# Changing an antibody Fv against the flagellar protein FlbD

Target, bacterial flagellar protein FlbD: MIKITRFNGEEFVVNCDMIETMEETPDTVITLTNGHKFLARENVDEIIEKVVRFKKKVYSPAIDIEKEV

Starting Fv, numbered sequentially along each chain: VH: QVQLVQSGAEVKKPGSSVKVSCKASGYTFTDYLINWVRQAPGQGLEWMGRIYPYEGYADYNGKFKGRVTITADKSTSTAYMELSSLRSEDTAVYYCARLQYTTTDGDYWGQGTLVTVSS VL: DIVMTQTPLSLPVTPGEPASISCRSSKSLVNKFGKTFLYWYLQKPGQSPQLLIYQVSNRASGVPDRFSGSGSGTDFTLKISRVEAEDVGVYYCAQARTRSVTFGGGTKVEIK

Here is the predicted structure of the unmutated complex.
Amino acid sequence: MIKITRFNGEEFVVNCDMIETMEETPDTVITLTNGHKFLARENVDEIIEKVVRFKKKVYSPAIDIEKEV
Amino acid sequence: QVQLVQSGAEVKKPGSSVKVSCKASGYTFTDYLINWVRQAPGQGLEWMGRIYPYEGYADYNGKFKGRVTITADKSTSTAYMELSSLRSEDTAVYYCARLQYTTTDGDYWGQGTLVTVSS
Amino acid sequence: DIVMTQTPLSLPVTPGEPASISCRSSKSLVNKFGKTFLYWYLQKPGQSPQLLIYQVSNRASGVPDRFSGSGSGTDFTLKISRVEAEDVGVYYCAQARTRSVTFGGGTKVEIK
Repeated sequence: MIKITRFNGEEFVVNCDMIETMEETPDTVITLTNGHKFLARENVDEIIEKVVRFKKKVYSPAIDIEKEV
Repeated sequence: QVQLVQSGAEVKKPGSSVKVSCKASGYTFTDYLINWVRQAPGQGLEWMGRIYPYEGYADYNGKFKGRVTITADKSTSTAYMELSSLRSEDTAVYYCARLQYTTTDGDYWGQGTLVTVSS
Repeated sequence: DIVMTQTPLSLPVTPGEPASISCRSSKSLVNKFGKTFLYWYLQKPGQSPQLLIYQVSNRASGVPDRFSGSGSGTDFTLKISRVEAEDVGVYYCAQARTRSVTFGGGTKVEIK
């Protein structure tokens, strides 16, 4: 799950596993696996970094588990 | 199939306003930008602005700042371009277009709407 | 704002001959991923514009292979290897590197 910024500045949360493709044309167009498309203010690299940071938290459960316990 | 169908030709007096409609069909209207491009008689193409219908967010060519308003009605899948304070040089064919969005998308243009501004 | 300059303004051609149209941008159209946002449109007489070439060299769906695009950075060329009667019209280059679109002034291709 990652936070994405709409063109109007509102944030929303996207299931990053539903992202099929991203293109800058020149706006960042995100195509979901269900065929829907939306625009984001972040560039593709910024979204990739958010996905990487999220997945690192998921795959390092010892750190997260210790904090929550 | 994607279609963009525009409202009919209009004759306007200087100082008035015109509002051109663009009804979209054959795709999810809120997923794509709609651009507006005009062409004066015998002249080239001039981009006026665009709208993201999901949010109603519009970007404008600064040349038209304050005179153009682009809106969308999600319930009717219709985009609108309103140009105010009309001048004779605003006589043109006005197009709406769903320009190529991703590299797998095609481009689609409306049939054009002639707006004639004469005194 | 990015200025797009097309040459020539008029290009009379004999059917079967090649044609070449030049487009130059005032700024680079390349993004950080190496994609170049240069497009070619054709407006046939009495018709709306239609996309021919996207991102310099990629033909849009249904565009014959006699149309080819090339170039880099700020200098671009559209070539028609053998002009046919159906190719007449006004050709426009366009940039979409920014959130606004800028068209070139157009090149009228006509049969002489």

All structures and shifts in binding described here are computed predictions, not measurements.

## Step 1: heavy Leu33→Gly, light Arg99→Leu

Q: Heavy Leu33 rests against target Leu39, while light Arg99 touches target Phe7 and forms a salt bridge with target Asp27. With these changes, would the complex be more or less stable?

A: Far less stable, by prediction. No reliable pose emerges. Losing a hydrophobic contact and a charge pair together probably contributes.

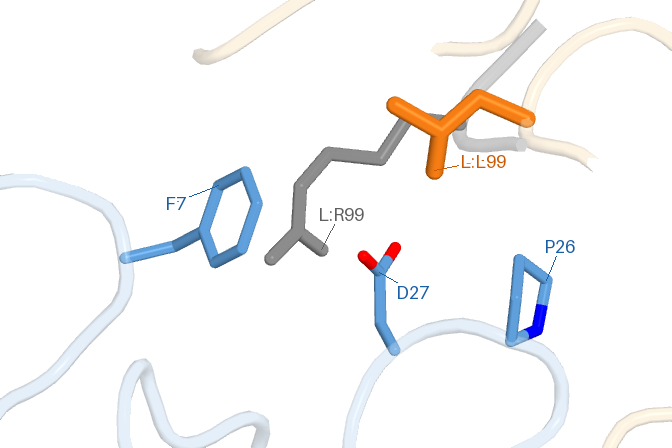
Light Arg99→Leu, with the old side chain gray, the new one orange, and target Phe7, Pro26 and Asp27 blue. These views use one predicted model apiece and draw its polar contacts as dashes; the discussion ignores those that don't recur across predictions.

## Step 2: heavy Glu55→Tyr, light Asn31→Leu

Q: Heavy Glu55 lies against target Arg6, Phe7 and Asn8, hydrogen-bonding to the backbone of the last two. Light Asn31 grazes target Glu24. If both were changed, would binding suffer?

A: Yes, predicted binding suffers greatly, and the Fv's placement becomes uncertain. Tyrosine may be unable to replace a carboxylate against that backbone, though neither change is tested alone.

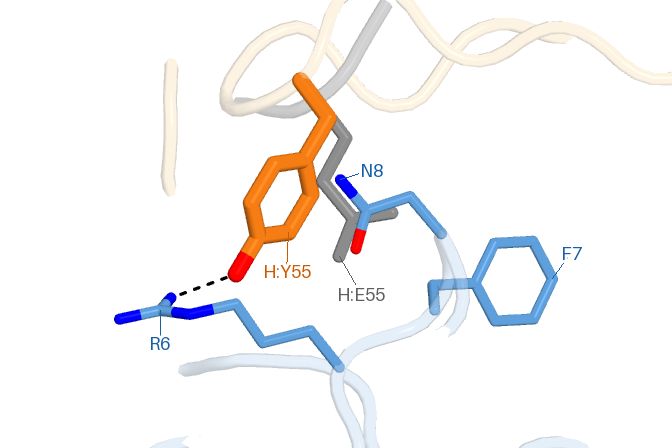
Heavy Glu55→Tyr beside target Arg6, Phe7 and Asn8.

## Step 3: heavy Asp105→Asn, light Ala96→Leu

Q: Heavy Asp105 just reaches target Lys37, and light Ala96 skims target Pro26. Does this variant bind more tightly or more loosely than the best design so far?

A: Much more loosely, the prediction says, with no dependable pose. Such faint original contacts do not explain the loss.

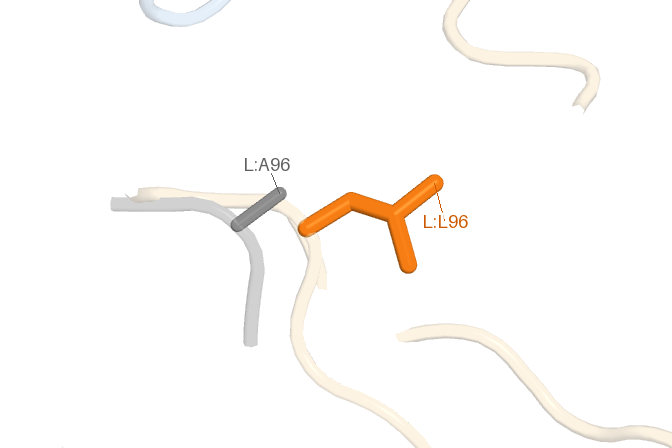
Light Ala96→Leu, with no target residue close enough to draw.

## Step 4: heavy Tyr52→Arg, heavy Glu55→Asp

Q: Heavy Tyr52 touches target Leu39 and hydrogen-bonds to its backbone, while heavy Glu55 holds target Arg6, Phe7 and Asn8. Is binding lost with these changes?

A: Yes, predicted binding declines. Heavy Arg52 touches target Phe7 and Leu39, and heavy Asp55 keeps only target Asn8. Both positions lose their hydrogen bonds to the target backbone, a plausible cause.

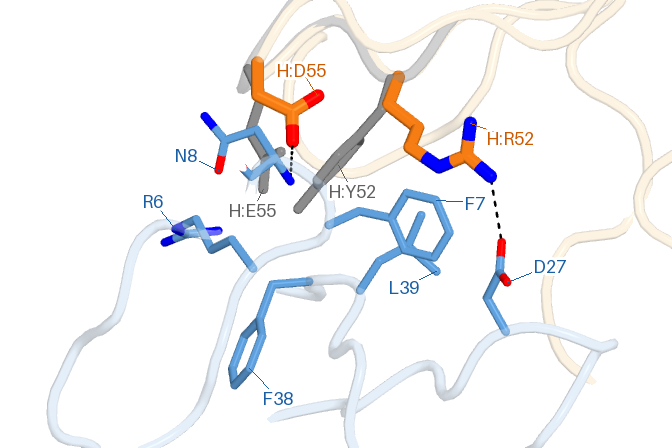
Heavy Glu55→Asp and Tyr52→Arg near target Phe7, Asn8 and Leu39.

## Step 5: heavy Asp31→Val, heavy Glu55→Asp, light Phe33→Tyr

Q: Heavy Asp31 hydrogen-bonds to target His36 and the backbone of target Lys37. Heavy Glu55 holds target Arg6 through Asn8, and light Phe33 covers target Glu24, Val44 and Asp45. Would these changes mature affinity?

A: No, predicted affinity stays about flat, and they are not kept. Heavy Val31 touches only target Lys37, heavy Asp55 retains the backbone bonds, and light Tyr33 adds hydrogen bonds to target Glu24 and Asp45. Gains and losses may cancel.

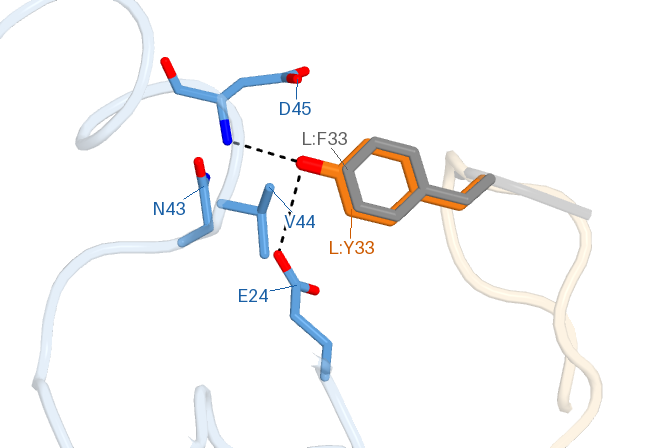
Light Phe33→Tyr beside target Glu24, Val44 and Asp45.

## Step 6: heavy Tyr57→Ala, heavy Tyr101→Asn

Q: Heavy Tyr57 touches target Phe7 and Asn8 and hydrogen-bonds to target Arg41. Heavy Tyr101 covers target Val29, Lys37 and Leu39, its backbone bonding to target Thr25. Is this variant worse at binding than the best design so far?

A: Yes, it is predicted to be far worse, with no trustworthy pose. Replacing both rings with small side chains probably leaves hydrophobic target surface uncovered.

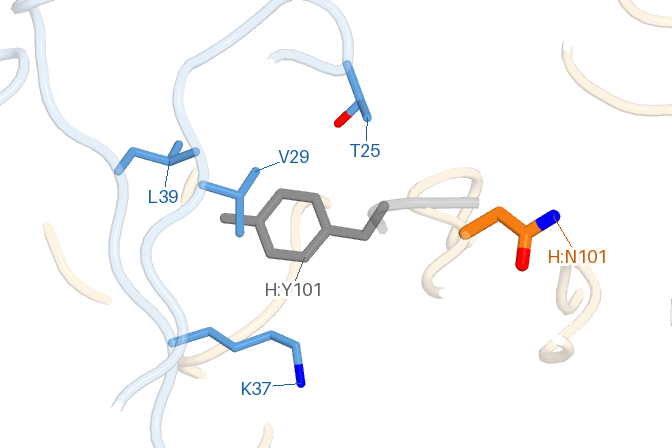
Heavy Tyr101→Asn laid onto the earlier design's pose, near target Thr25, Val29, Lys37 and Leu39.

## Step 7: heavy Asp31→His, heavy Arg50→Lys

Q: Heavy Asp31 hydrogen-bonds to target His36 and Lys37, and heavy Arg50 pairs with target Asp27. Would these changes make the complex more or less stable?

A: Less stable, as modelled. Heavy Lys50 keeps the salt bridge, but heavy His31 touches its partners without hydrogen bonds. Heavy Tyr52 and Glu55 also lose their bonds to the target backbone, and new polar contacts elsewhere apparently fail to compensate.

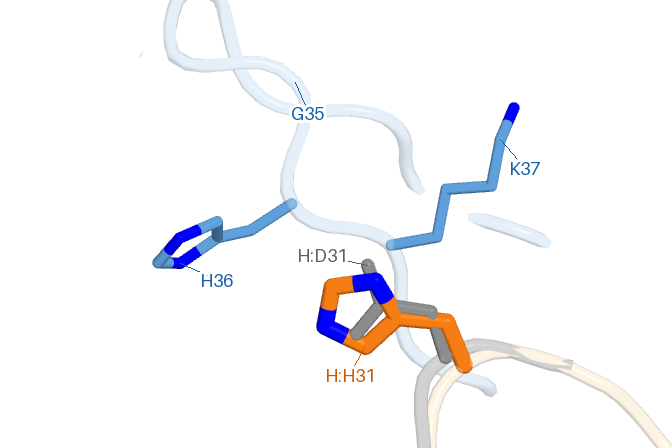
Heavy Asp31→His beside target Gly35, His36 and Lys37.

## Step 8: heavy Leu33→Val, heavy Arg50→Lys

Q: Heavy Leu33 meets target Leu39, and heavy Arg50 bridges to target Asp27. If both were shortened, would binding suffer?

A: No, predicted binding actually improves, making this the best design so far. Neither new residue contacts the target steadily, so the benefit may be indirect. Heavy Thr28 now touches target His36, and heavy Tyr54 and Thr102 gain hydrogen bonds to target Glu10 and Lys37, respectively.

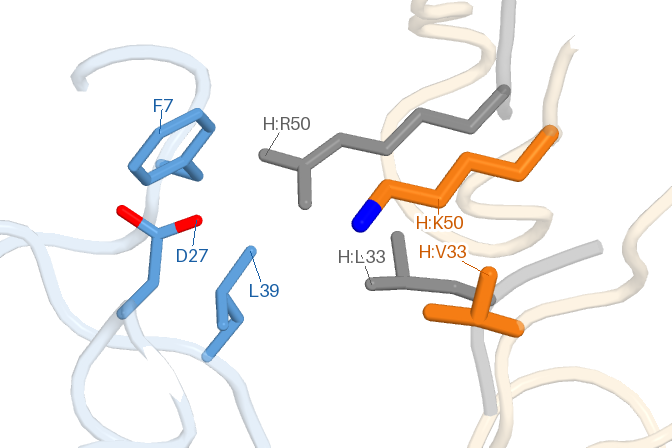
Heavy Leu33→Val and Arg50→Lys near target Phe7, Asp27 and Leu39.

## Step 9: heavy Tyr52→Asn, heavy Glu55→Asp, light Ala96→Arg

Q: Heavy Tyr52 touches target Leu39. Heavy Glu55 now pairs with target Arg6 and touches target Phe7 and Asn8, while light Ala96 grazes target Pro26. Does this variant bind more tightly or more loosely?

A: More tightly, by prediction, and all three changes carry forward. Heavy Asp55 touches target Asn8, while the other two new residues make only glancing contact. Neighbours may settle better: heavy Lys50 pairs with target Asp27, and heavy Tyr54 hydrogen-bonds to target Arg6. No single change can take the credit.

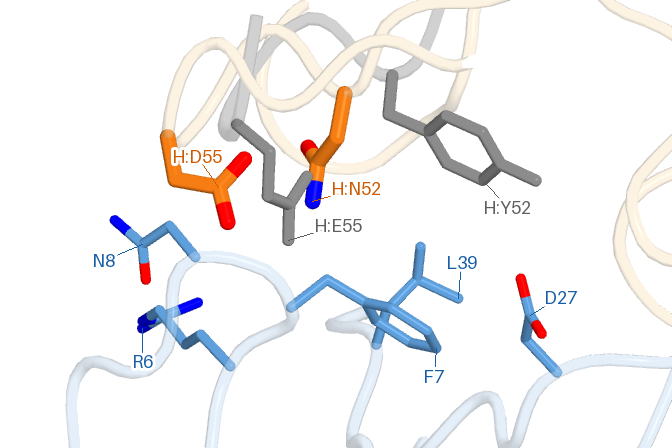
Heavy Glu55→Asp and Tyr52→Asn near target Arg6, Asn8, Asp27 and Leu39.

## Step 10: heavy Tyr32→Lys, heavy Asp55→Glu

Q: Heavy Tyr32 leans on target Lys37, and heavy Asp55 on target Asn8. Is binding lost with these changes?

A: Yes, predicted binding falls steeply, leaving no clear pose. Earlier designs tolerate heavy Glu55, so suspicion falls on placing a positive charge beside target Lys37.

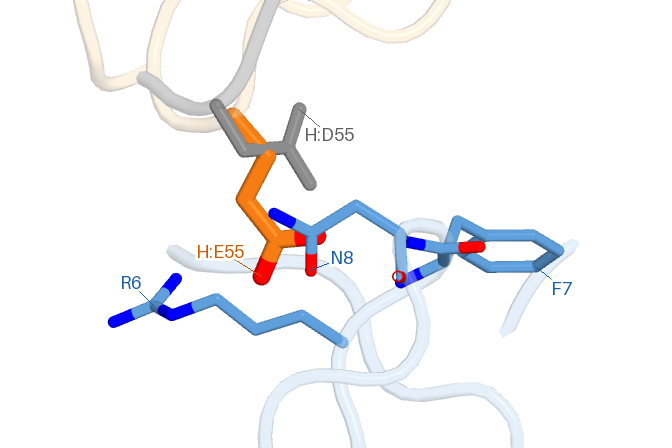
Heavy Asp55→Glu laid onto the earlier design's pose, near target Arg6, Phe7 and Asn8.

## Step 11: heavy Tyr32→His, heavy Tyr54→Ser, light Phe37→Glu

Q: Heavy Tyr32 touches target Lys37, heavy Tyr54 hydrogen-bonds to target Arg6, and light Phe37 lies against target Glu24 and Thr25. Would these changes count as affinity-maturing?

A: No, they erode predicted affinity. Heavy His32 keeps its contact, but heavy Ser54 hardly reaches target Arg6, and light Glu37 only brushes target Glu24. Lost packing and repulsion between the glutamates are plausible causes.

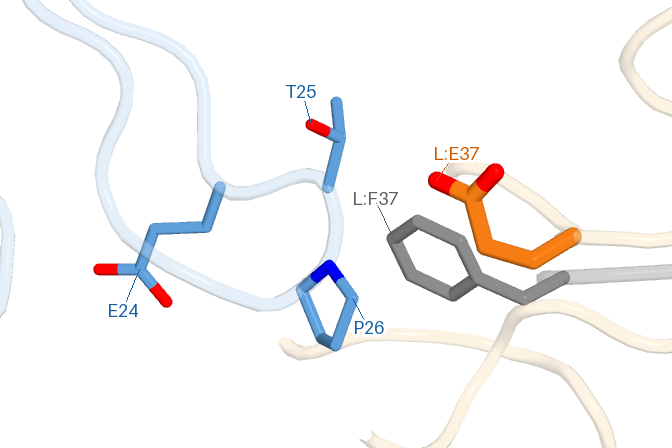
Light Phe37→Glu beside target Glu24, Thr25 and Pro26.

## Step 12: heavy Thr102→Asp, light Arg97→Leu

Q: Heavy Thr102 sits against target Val29 and Lys37, and light Arg97 skims target Pro26. Is this variant a worse binder than the best design so far?

A: Yes, far worse, as computed. Heavy Asp102 gains a salt bridge with target Lys37 but lies close to target Glu23, where repulsion may outweigh the gain. Light Lys32 also loses its bridge to target Asp45.

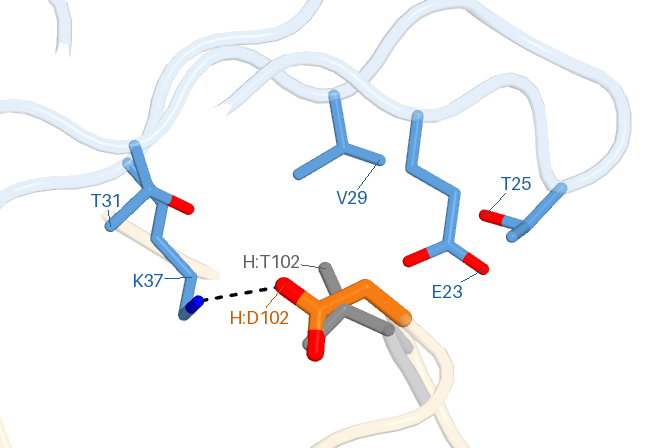
Heavy Thr102→Asp among target Glu23, Val29 and Lys37.

## Step 13: heavy Asp31→Gly, light Thr98→Lys

Q: Heavy Asp31 hydrogen-bonds to target His36, and light Thr98 grazes target Pro26. With glycine and lysine in their places, would the complex be more or less stable?

A: Much less stable, by prediction. Heavy Gly31 loses target His36 and scarcely reaches target Lys37, while light Lys98 stays peripheral. The lost contact and glycine's flexibility may contribute, but the contacts hardly explain so large a drop.

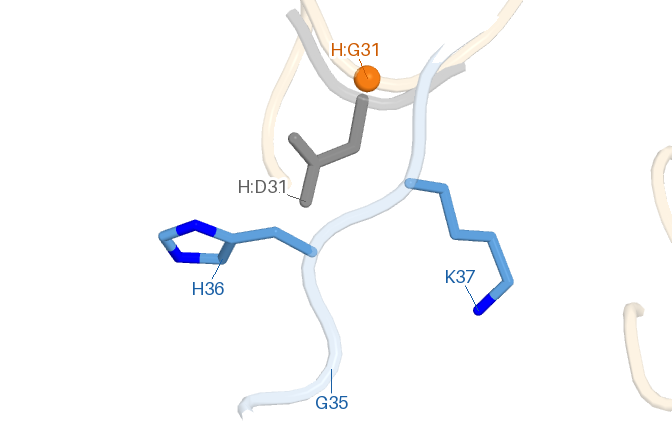
Heavy Asp31→Gly near target Gly35, His36 and Lys37.

## Step 14: heavy Asp31→Val, heavy Lys50→Arg, heavy Asp105→Asn

Q: Heavy Asp31 bonds to target His36, heavy Lys50 pairs with target Asp27, and heavy Asp105 just reaches target Lys37. If these changes were made, would binding suffer?

A: Yes, binding is expected to suffer. Heavy Arg50 keeps the bridge, heavy Val31 trades target His36 for Lys37, and heavy Asn105 has no lasting contact. Removing two acids near target Lys37 may weaken the attraction there.

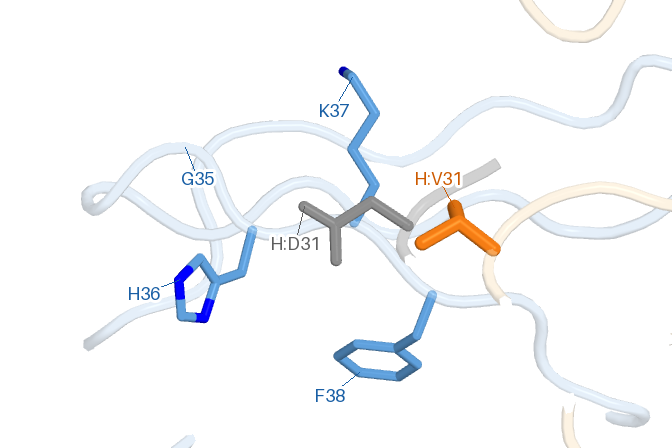
Heavy Asp31→Val beside target His36 and Lys37.

## Step 15: heavy Tyr54→Glu, heavy Tyr101→Leu

Q: Heavy Tyr54 hydrogen-bonds to target Arg6. Heavy Tyr101 covers target Val29, Lys37 and Leu39, with a backbone bond to target Thr25. Does this variant bind more tightly or more loosely?

A: More tightly, as modelled, and both changes carry forward. Heavy Glu54 forms a salt bridge with target Arg6. Heavy Leu101 keeps the backbone bond and still covers target Val29 and Leu39, the latter now also touched by heavy Val33. The gain probably reflects adding a charge pair while preserving hydrophobic cover.

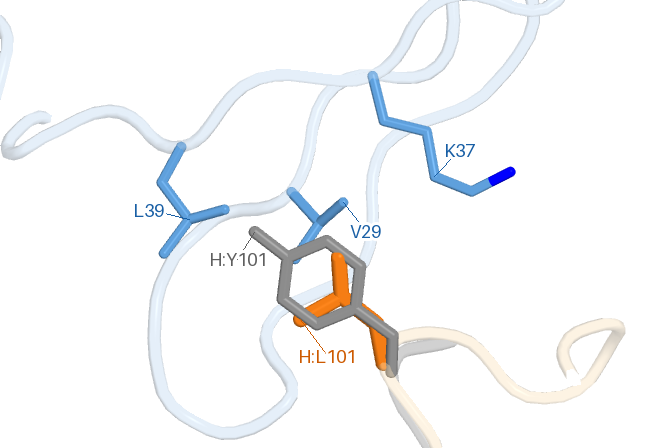
Heavy Tyr101→Leu near target Val29, Lys37 and Leu39.

## Step 16: heavy Tyr32→Arg, light Phe37→Leu

Q: Heavy Tyr32 rests on target Lys37, and light Phe37 on target Thr25. Is binding lost when both rings are replaced?

A: Yes, predicted binding drops sharply, and the pose is unresolved. As in step 10, a positive residue may repel target Lys37, although the light-chain change could also matter.

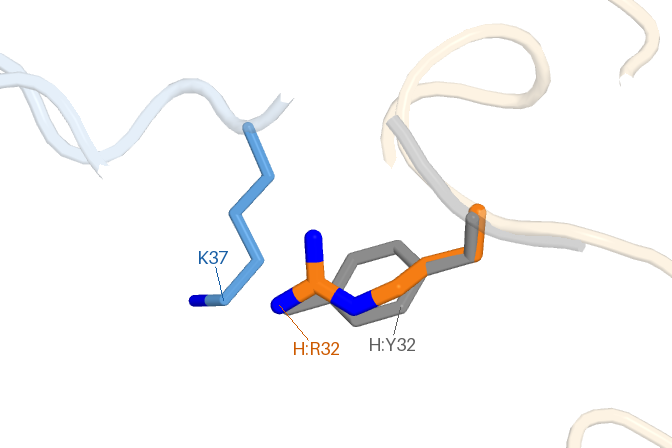
Heavy Tyr32→Arg laid onto the earlier design's pose, beside target Lys37.

## Step 17: heavy Leu101→Pro, heavy Asp105→Gln, light Lys32→Ser

Q: Heavy Leu101 covers target Val29 and Leu39 and bonds through its backbone to target Thr25. Heavy Asp105 now pairs with target Lys37, and light Lys32 with target Glu24 and Asp45. Would these changes mature affinity?

A: No, they severely erode predicted affinity, and no convincing pose remains. Neutral side chains cannot keep those salt bridges, and proline, which lacks an amide hydrogen, may disrupt the backbone bond.

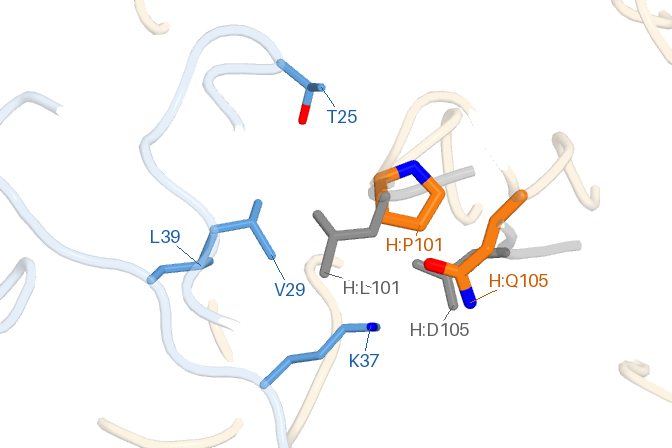
Heavy Leu101→Pro and Asp105→Gln near target Thr25, Val29, Lys37 and Leu39.

## Step 18: heavy Asp31→Lys, heavy Glu54→Asn, light Phe33→Asn

Q: Heavy Asp31 bonds to target His36 and touches target Lys37, heavy Glu54 pairs with target Arg6, and light Phe33 meets target Glu24. Is this variant worse at binding than the best design so far?

A: Yes, it is predicted to be much worse. Heavy Lys31 hydrogen-bonds to the backbone of target Gly35, heavy Asn54 to target Arg6, and light Asn33 to target Glu24. These bonds probably cannot offset a lost salt bridge, reduced packing and a positive charge against target Lys37.

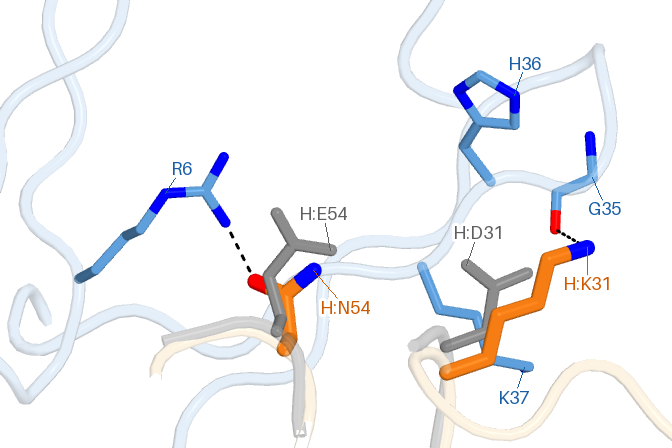
Heavy Asp31→Lys and Glu54→Asn near target Arg6, Gly35, His36 and Lys37.

## What FlbD wants from a binder

The best design overall comes from step 15 and is predicted to bind far better than the start. It carries heavy Leu33→Val, Arg50→Lys, Tyr52→Asn, Tyr54→Glu, Glu55→Asp and Tyr101→Leu, plus light Ala96→Arg.

Final Fv: VH: QVQLVQSGAEVKKPGSSVKVSCKASGYTFTDYVINWVRQAPGQGLEWMGKINPEDGYADYNGKFKGRVTITADKSTSTAYMELSSLRSEDTAVYYCARLQLTTTDGDYWGQGTLVTVSS VL: DIVMTQTPLSLPVTPGEPASISCRSSKSLVNKFGKTFLYWYLQKPGQSPQLLIYQVSNRASGVPDRFSGSGSGTDFTLKISRVEAEDVGVYYCAQRRTRSVTFGGGTKVEIK

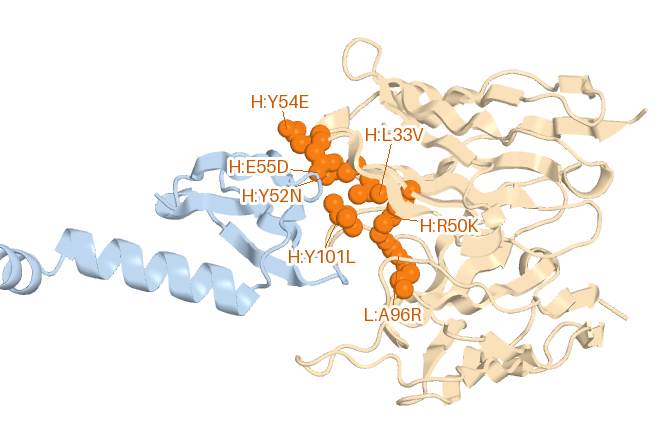
The final complex, with the target pale blue, the binder pale orange and the changed side chains as orange spheres.

The predictions favor hydrophobic cover combined with matched charges. Heavy Leu101 and Val33 cover the patch formed by target Val29 and Leu39, while heavy Tyr32 and Tyr57 and light Phe33 and Phe37 supply aromatic packing. Acids suit heavy 31 and 105, near target Lys37, and heavy 54, facing target Arg6. Basic side chains suit heavy 50 and light 99, at target Asp27, and light 32, at target Glu24 and Asp45. Short polar residues add hydrogen bonds: heavy Asp55 to the backbone of target Phe7 and Asn8, and heavy Thr103 to target Glu23.

The predictions disfavor positive charge at heavy 31 or 32, acids at heavy 102 or light 37, glycine at heavy 31 or 33, and proline or asparagine at heavy 101. Because every step combines changes, each of these preferences remains an inference.